Designing a small binder for a Xanthobacter YceD family protein

How does a protein grip a surface that mixes oily side chains with charges? On this YceD family protein from Xanthobacter, M43, F135, L138 and P142 share a site with acidic E92, D119 and E134 and basic R42. A binder must cover nonpolar surface without leaving buried charges unpaired. Every structure and outcome here is a computer prediction, not a measurement.

The target: MTQPPLTDLPLRHVLSVAEVPPHGVDVRIETSEAERASLARRMGVIAVPAFAATLHVAPEGADGLRVTGRLEAAVVQACGVTLEPFEAPVREEIEVHFVPAGTAVPPGAEEDESYDPPDEIENGAIDLGALASEFLALGIDPYPRKPGVVFEAPAEDAAAISPFSALSRLKGPNDRD

The starting binder, 63 residues long: QRRLLSLSFRDRFRFLQRLMRILRQNGAIDEAVFRRLPRRYQRKILQWAREEGIRVRFFRRRQ

In silico complex, binder last:
């Protein structure tokens, strides 16, 4: 049984292709506190204090859609140096092209530097909440540092910590394994 | 060709984070892998690398 995921994220905003007029439609996505808490859990950040997207969706080509706009959000992450929480803005410009699922990939497209693989319209609809959530994730820094914090070079002998000291067996919820 | 977009969002997010960490460690990325990413991913990776002071190098695998 094939099941396309409608969304694997907590934020859902489905727009039917039939609802898109020829001149396009403006869509504003705002979030509840519960939705932002779920986003934070899914993305492994401490919090998402703000998340809003302003989008324009218009027909493109014979049967596609073009989504443009921007995401304005904020995330709280632990500083990789000080371990203290800090808030950073996430501002992303959005431009994504949708085509019906099953649309053939043009010959030679993978070798074409100008080709940008489109997203898919599934069951006659797109999920703008999932799209906006993806742009939040694109804005998350894997090495967060508070502004103005500089890495001080540690003493080299701090790296003489024996591999055996890792056997102290700290079983925290942050286990990477 | 479009294998990244066929993954769940969570898998795409983890792939991106892993790729950025590898890029930080090595300063280099397989050109074929990078070129197949959607452009929004390509732009974010390069923007992030510039902000981190990483001089990105591209390589191709040998035959």
């Amino acid at each position: 049984m094939t099941q396309p995921p409608l969304t694997d994220l907590p934020l859902r905003h489905v727009l039917s292709v039939a609802e898109v007029p020829p001149h396009g439609v403006d869509v504003r996505i705002e979030t509840s506190e519960a939705e932002r808490a779920s986003l934070a859990r899914r993305m492994g950040v401490i919090a998402v204090p703000a998340f809003a997207a302003t989008l324009h969706v218009a027909p493109e080509g014979a049967d596609g859609l073009r989504v443009t706009g921007r995401l304005e959000a904020a995330v709280v992450q632990a500083c990789g140096v000080t371990l203290e929480p800090f808030e950073a803005p996430v501002r992303e410009e959005i431009e994504v092209h949708f085509v019906p699922a099953g649309t053939a990939v043009p010959p030679g497209a993978e070798e074409d530097e100008s080709y940008d693989p489109p997203d898919e319209i599934e069951n006659g609809a797109i999920d703008l909440g999932a799209l906006a959530s993806e742009f939040l994730a694109l804005g998350i820094d894997p090495y967060p540092r508070k502004p103005g914090v500089v890495f001080e070079a540690p003493a080299e002998d701090a790296a003489a910590i024996s591999p055996f000291s890792a056997l102290s067996r700290l079983k925290g919820p942050n286990d990477r394994d | 060709q479009r294998r990244l977009l066929s993954l769940s969002f969570r898998d795409r997010f983890r792939f991106l984070q892993r790729l950025m960490r590898i890029l930080r460690q090595n300063g280099a990325i397989d050109e074929a892998v990078f070129r197949r990413l959607p452009r929004r991913y390509q732009r974010k990776i390069l923007q992030w690398a510039r902000e981190e002071g990483i001089r990105v190098r591209f390589f191709r695998r040998r035959q």

The binder meets the site mainly through its first and third helices. Each variant is made from the baseline, the best design so far, and compared with it.

Should the binder carry R10→H and R21→I, both in its first helix, its predicted affinity will hold about steady. H10 hydrogen-bonds to target R42, replacing an arginine that sits near that like charge and bonds to target D8. I21 touches target Y143, as R21 does. The baseline stays.

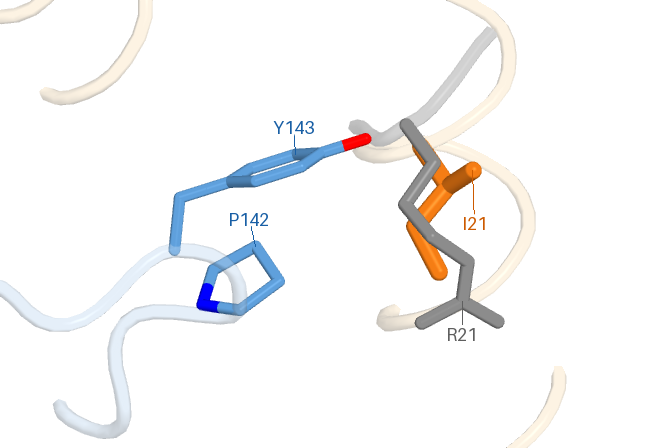
R21→I near target P142 and Y143, with the old side chain gray, the new one orange and target residues blue. The close-ups each come from a single predicted structure, whose polar contacts are dashed; the text counts only contacts that most of the models share.

The computed affinity conferred by R39→M, in the third helix, roughly equals the baseline's. Methionine loses the hydrogen bond to the backbone of target S114 but keeps the backbone bond and contact with target D116. The positive charge seems dispensable here. The change is not kept.

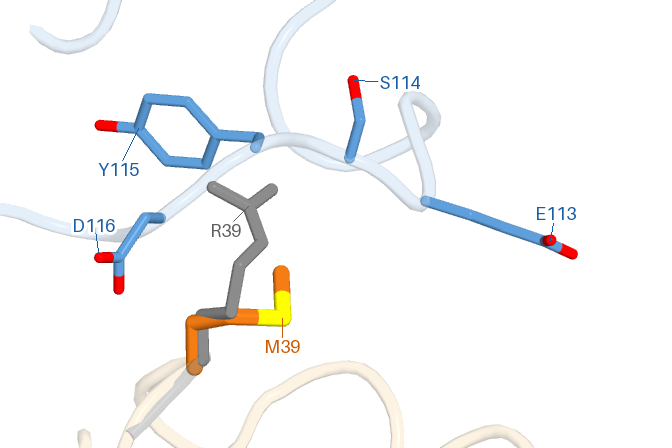
R39→M beside target E113 through D116.

Assuming the binder acquires K44→R, also in the third helix, the modelled complex will be more stable. Lysine pairs with target E92 and touches L138. Arginine gives up that salt bridge, hydrogen-bonds to the backbone of target L138 and also touches G139. Its broad guanidinium group probably suits this backbone edge. This becomes the baseline.

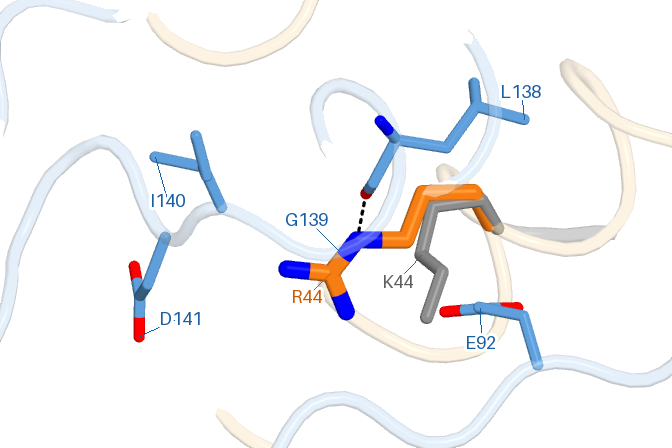
K44→R with target E92 and L138 through D141.

Should the binder carry R10→D, L37→H and R39→K, its predicted affinity will fall sharply. No reliable binding arrangement emerges, so new contacts cannot be read. In the baseline, R10 has no steady partner, loop residue L37 only grazes target P117, and R39 holds target S114 and D116. No single change can be blamed, and all are dropped.

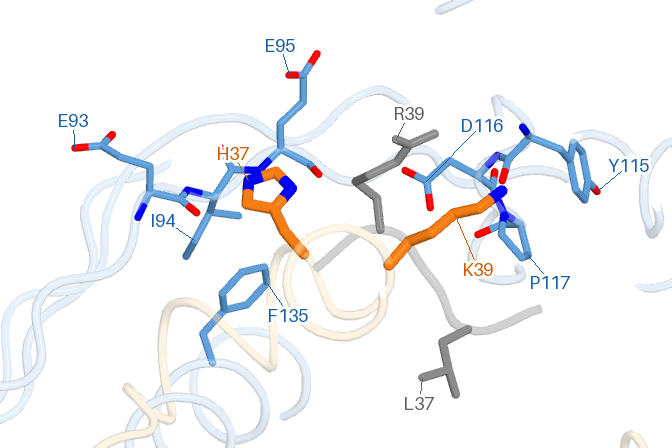
R39→K and L37→H, laid onto the earlier pose near target Y115, D116 and P117.

The predicted affinity conferred by D30→E, R39→K and W48→F about matches the baseline's. Strand position 30 has no steady target contact either way. In a shifted pose, K39 keeps target D116 and bonds to the backbone of E113 instead of S114. In the third helix, F48 still covers target P142 and Y143 but lacks tryptophan's hydrogen bond to D141. The baseline stands.

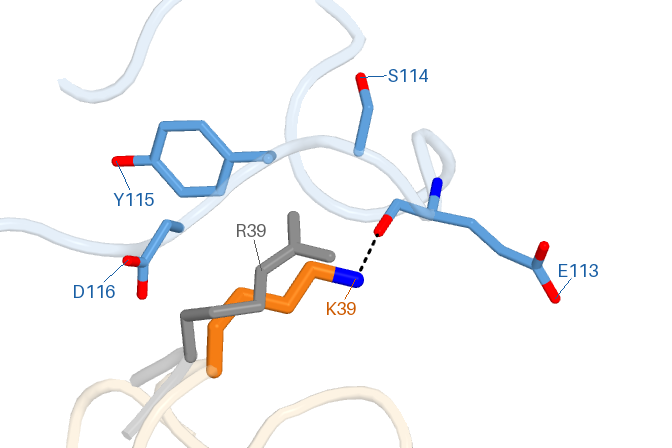
R39→K beside target E113, S114 and D116.

Assuming the binder acquires E31→D, L37→I and R40→N, the modelled complex will be much less stable. It has no dependable pose. E31 and L37 hardly engage the target, whereas R40, in the third helix, lies against target V96, F135 and L138 and pairs with D119 and E134. Short, neutral asparagine is unlikely to do both jobs, making it a suspect. Nothing is kept.

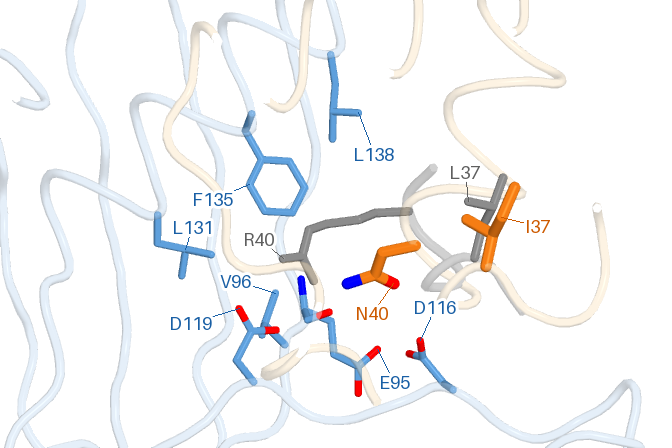
R40→N and L37→I, laid onto the earlier pose near target V96, D119, F135 and L138.

Should the binder carry L16→F, R40→K and E52→K, its expected affinity will fall. F16, in the first helix, still touches target L138. K40 keeps its salt bridges but loses target V96. K52, in the third helix, trades target R145 for D141 and the backbone of Y143. The pose shifts, and binder Y41 stops resting against target E134. Poorer packing may outweigh the satisfied charges, and the variant is dropped.

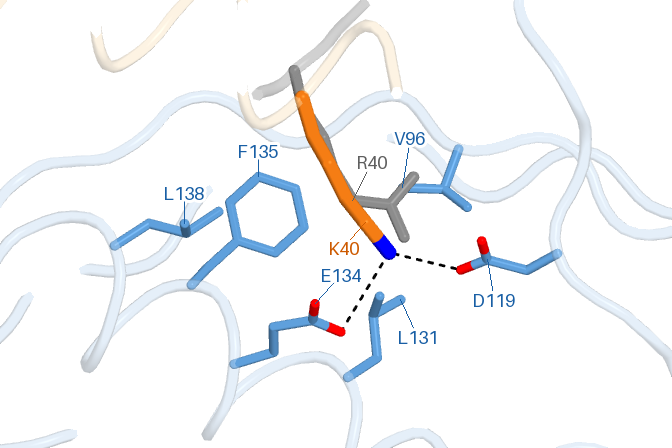
R40→K among target V96, D119, E134, F135 and L138.

The computed affinity conferred by L37→H and R39→K trails the baseline's by far. Again no credible pose forms, this time without R10→D. Since K39 is tolerated in another combination, suspicion falls on H37. L37's faint contact with the target explains little; perhaps it supports the binder's own fold. The pair is discarded.

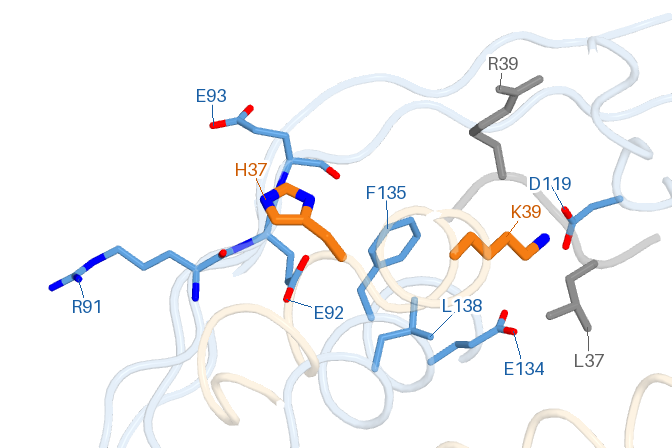
R39→K and L37→H, laid onto the earlier pose near target E92, D119 and F135.

Assuming the binder acquires F9→I, R12→Y and R44→L, the predicted complex will be far less stable. No pose can be trusted. In the baseline's first helix, F9 nestles among target L9, R42, M43, E134 and A137, and R12 pairs with E134. The changes remove that ring, that charge and the side chain bonding to target L138, and any of these could matter. None is kept.

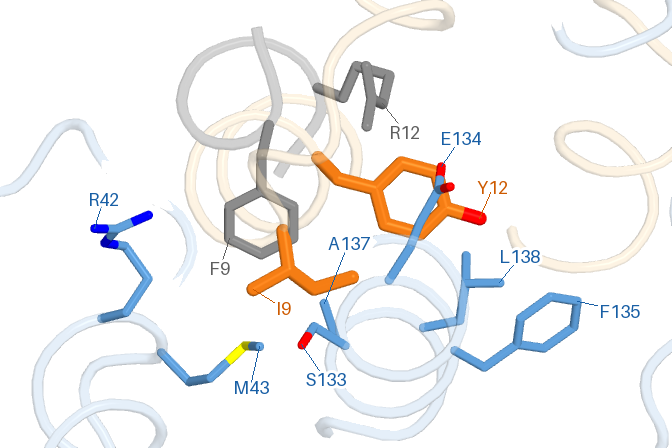
F9→I and R12→Y, laid onto the earlier pose near target R42, M43, E134 and A137.

Should the binder carry R3→Y and E52→D, its predicted affinity will drop steeply. Loop position 3 loses only a faint touch on target P117, and D52 still pairs with target R145. But the pose moves: despite gains elsewhere, binder F9, L16 and M20 lose target A137, L138 and P142, respectively. That loosening of the first helix may be the cost. The baseline stays.

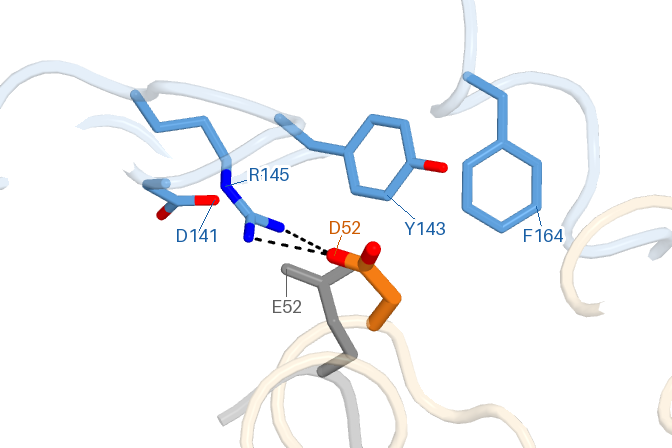
E52→D near target D141, Y143 and R145.

The modelled affinity conferred by E31→K and E52→A falls far short of the baseline's. Position 31, in the second helix, remains without a steady partner. A52 loses the salt bridge to target R145, and the shifted first helix again gives up nonpolar contacts. Because D52 keeps that bridge in a similarly poor variant, charge pairing alone cannot explain both results. Neither change is kept.

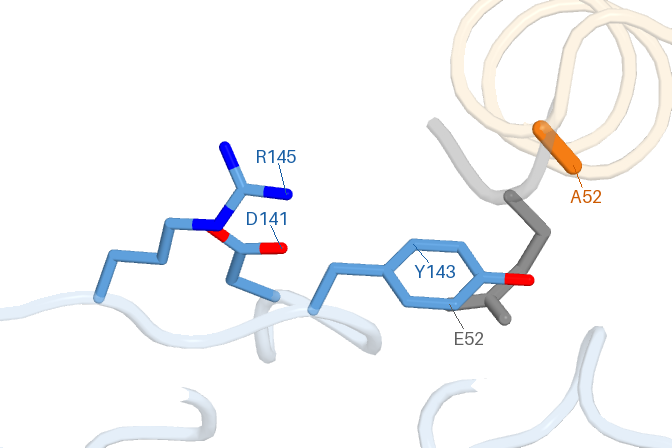
E52→A near target D141, Y143 and R145.

Assuming the binder acquires R35→N and Y41→G, the computed complex will be much less stable. No convincing pose appears. R35, in the second helix, normally touches target E113, while Y41 hydrogen-bonds to target E134 and covers L138. Glycine removes that side chain and may weaken the third helix, though its effect is not isolated. Both are dropped.

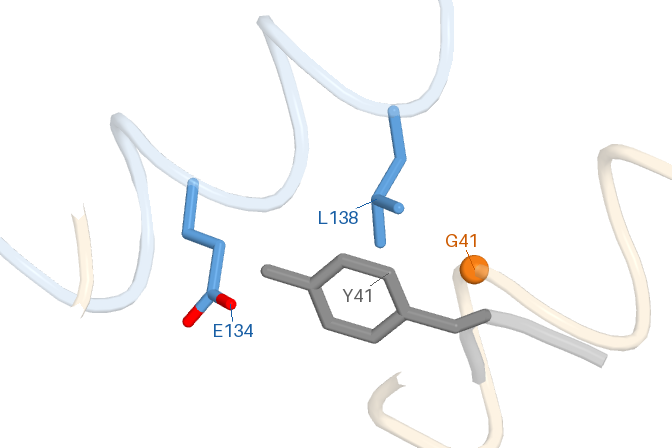
Y41→G, laid onto the earlier pose beside target E134 and L138.

Should the binder carry R21→A, Q47→R and W48→F, its predicted affinity will rise. In the third helix, Q47 has no steady partner, but R47 pairs with target E92 and bonds to the backbone of L138. F48 keeps target P142 and Y143, while A21 only brushes Y143. The pose shifts and sheds some packing. R47 plausibly compensates, but the changes are tested together, and all enter the baseline.

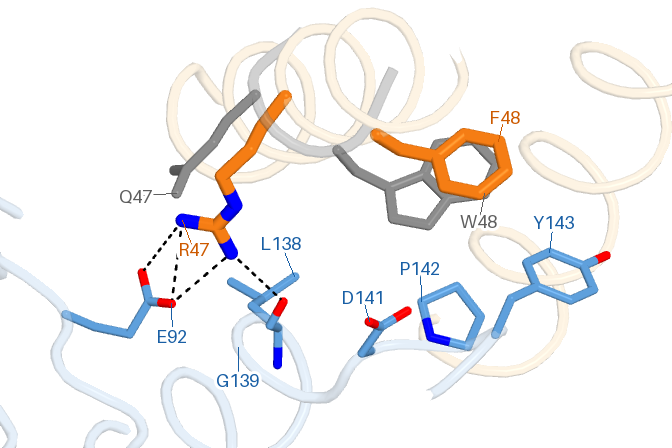
W48→F and Q47→R with target E92, L138, P142 and Y143.

The expected affinity conferred by R10→D and F13→R, in the first helix, exceeds the baseline's. D10 forms a salt bridge with target R42, replacing a like charge with an opposite one. R13 keeps phenylalanine's contact with target A137, lies along M43 and hydrogen-bonds to its backbone. Either could contribute, and both are carried forward.

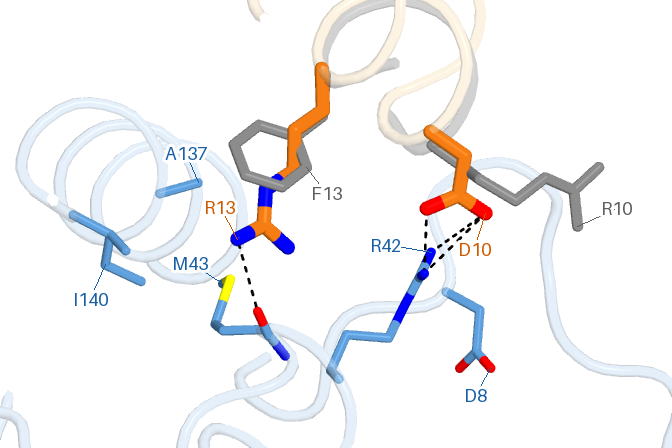
F13→R and R10→D with target R42, M43 and A137.

Assuming the binder acquires R36→G, in its second helix, the modelled complex will be about as stable as before. Either residue only skims target P117. Binder R3 loses its salt bridge to target E120, apparently at little cost. The baseline is unchanged.

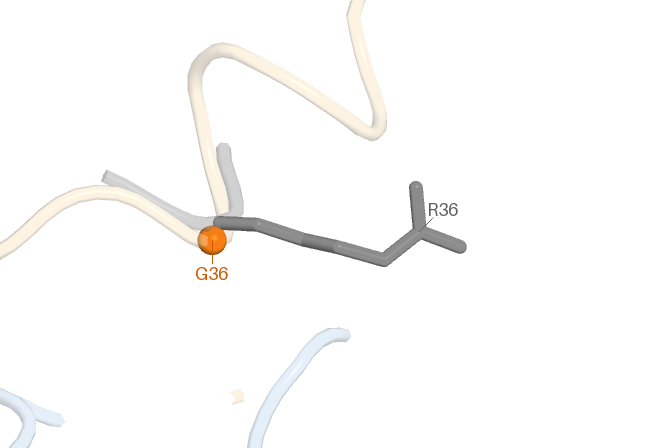
R36→G, with no target residue close enough to be drawn.

Should the binder carry F9→N and F48→L, its predicted affinity will fall greatly. N9 retains only target M43 from phenylalanine's broad patch, and L48 keeps target P142 but loses Y143. The pose shifts, breaking binder D10's salt bridge with target R42. The smaller side chains probably leave these surfaces poorly covered. The variant is dropped.

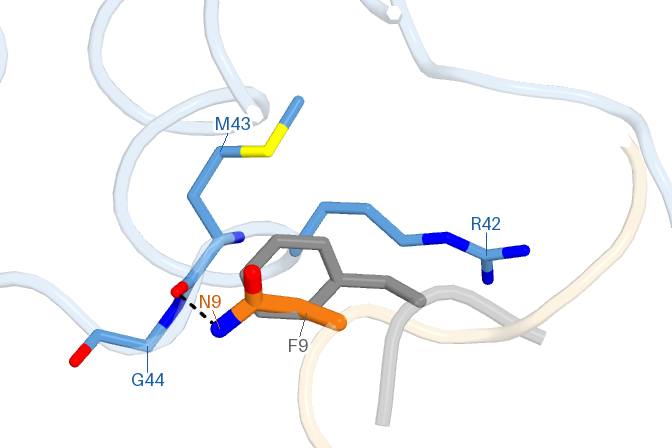
F9→N near target R42, M43 and G44, with the old binder laid onto the new pose.

The best design overall carries R10→D, F13→R, R21→A, K44→R, Q47→R and W48→F. It is predicted to bind far better than the start, with a confidently modelled interface.

Its sequence: QRRLLSLSFDDRRRFLQRLMAILRQNGAIDEAVFRRLPRRYQRRILRFAREEGIRVRFFRRRQ

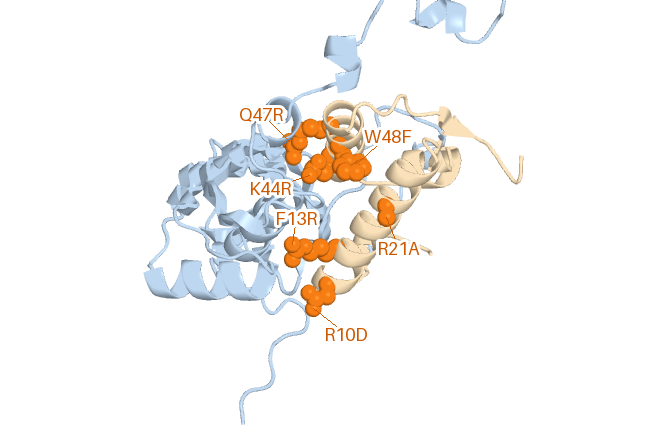
The final complex, with the target pale blue, the binder pale orange and side chains that differ from the start as orange spheres.

For this target, the predictions favor aromatic rings at binder position 9, over target M43 and A137, at 41, by target E134 and L138, and at 48, over target P142 and Y143. They favor arginine where a long side chain can end at an acid or backbone: 40 at target D119 and E134, 12 at E134, 44 at L138, 47 at E92 and 13 at M43. Aspartate at binder position 10 complements target R42. Binder positions 21, 36 and 39 appear more forgiving.

The predictions argue against shrinking the binder's side chains at 9, 40 and 41, replacing its ring at 48 with leucine, or disturbing its L37 and E52, although all these warnings come from combined changes. New salt bridges are not enough when the surrounding nonpolar contacts come apart.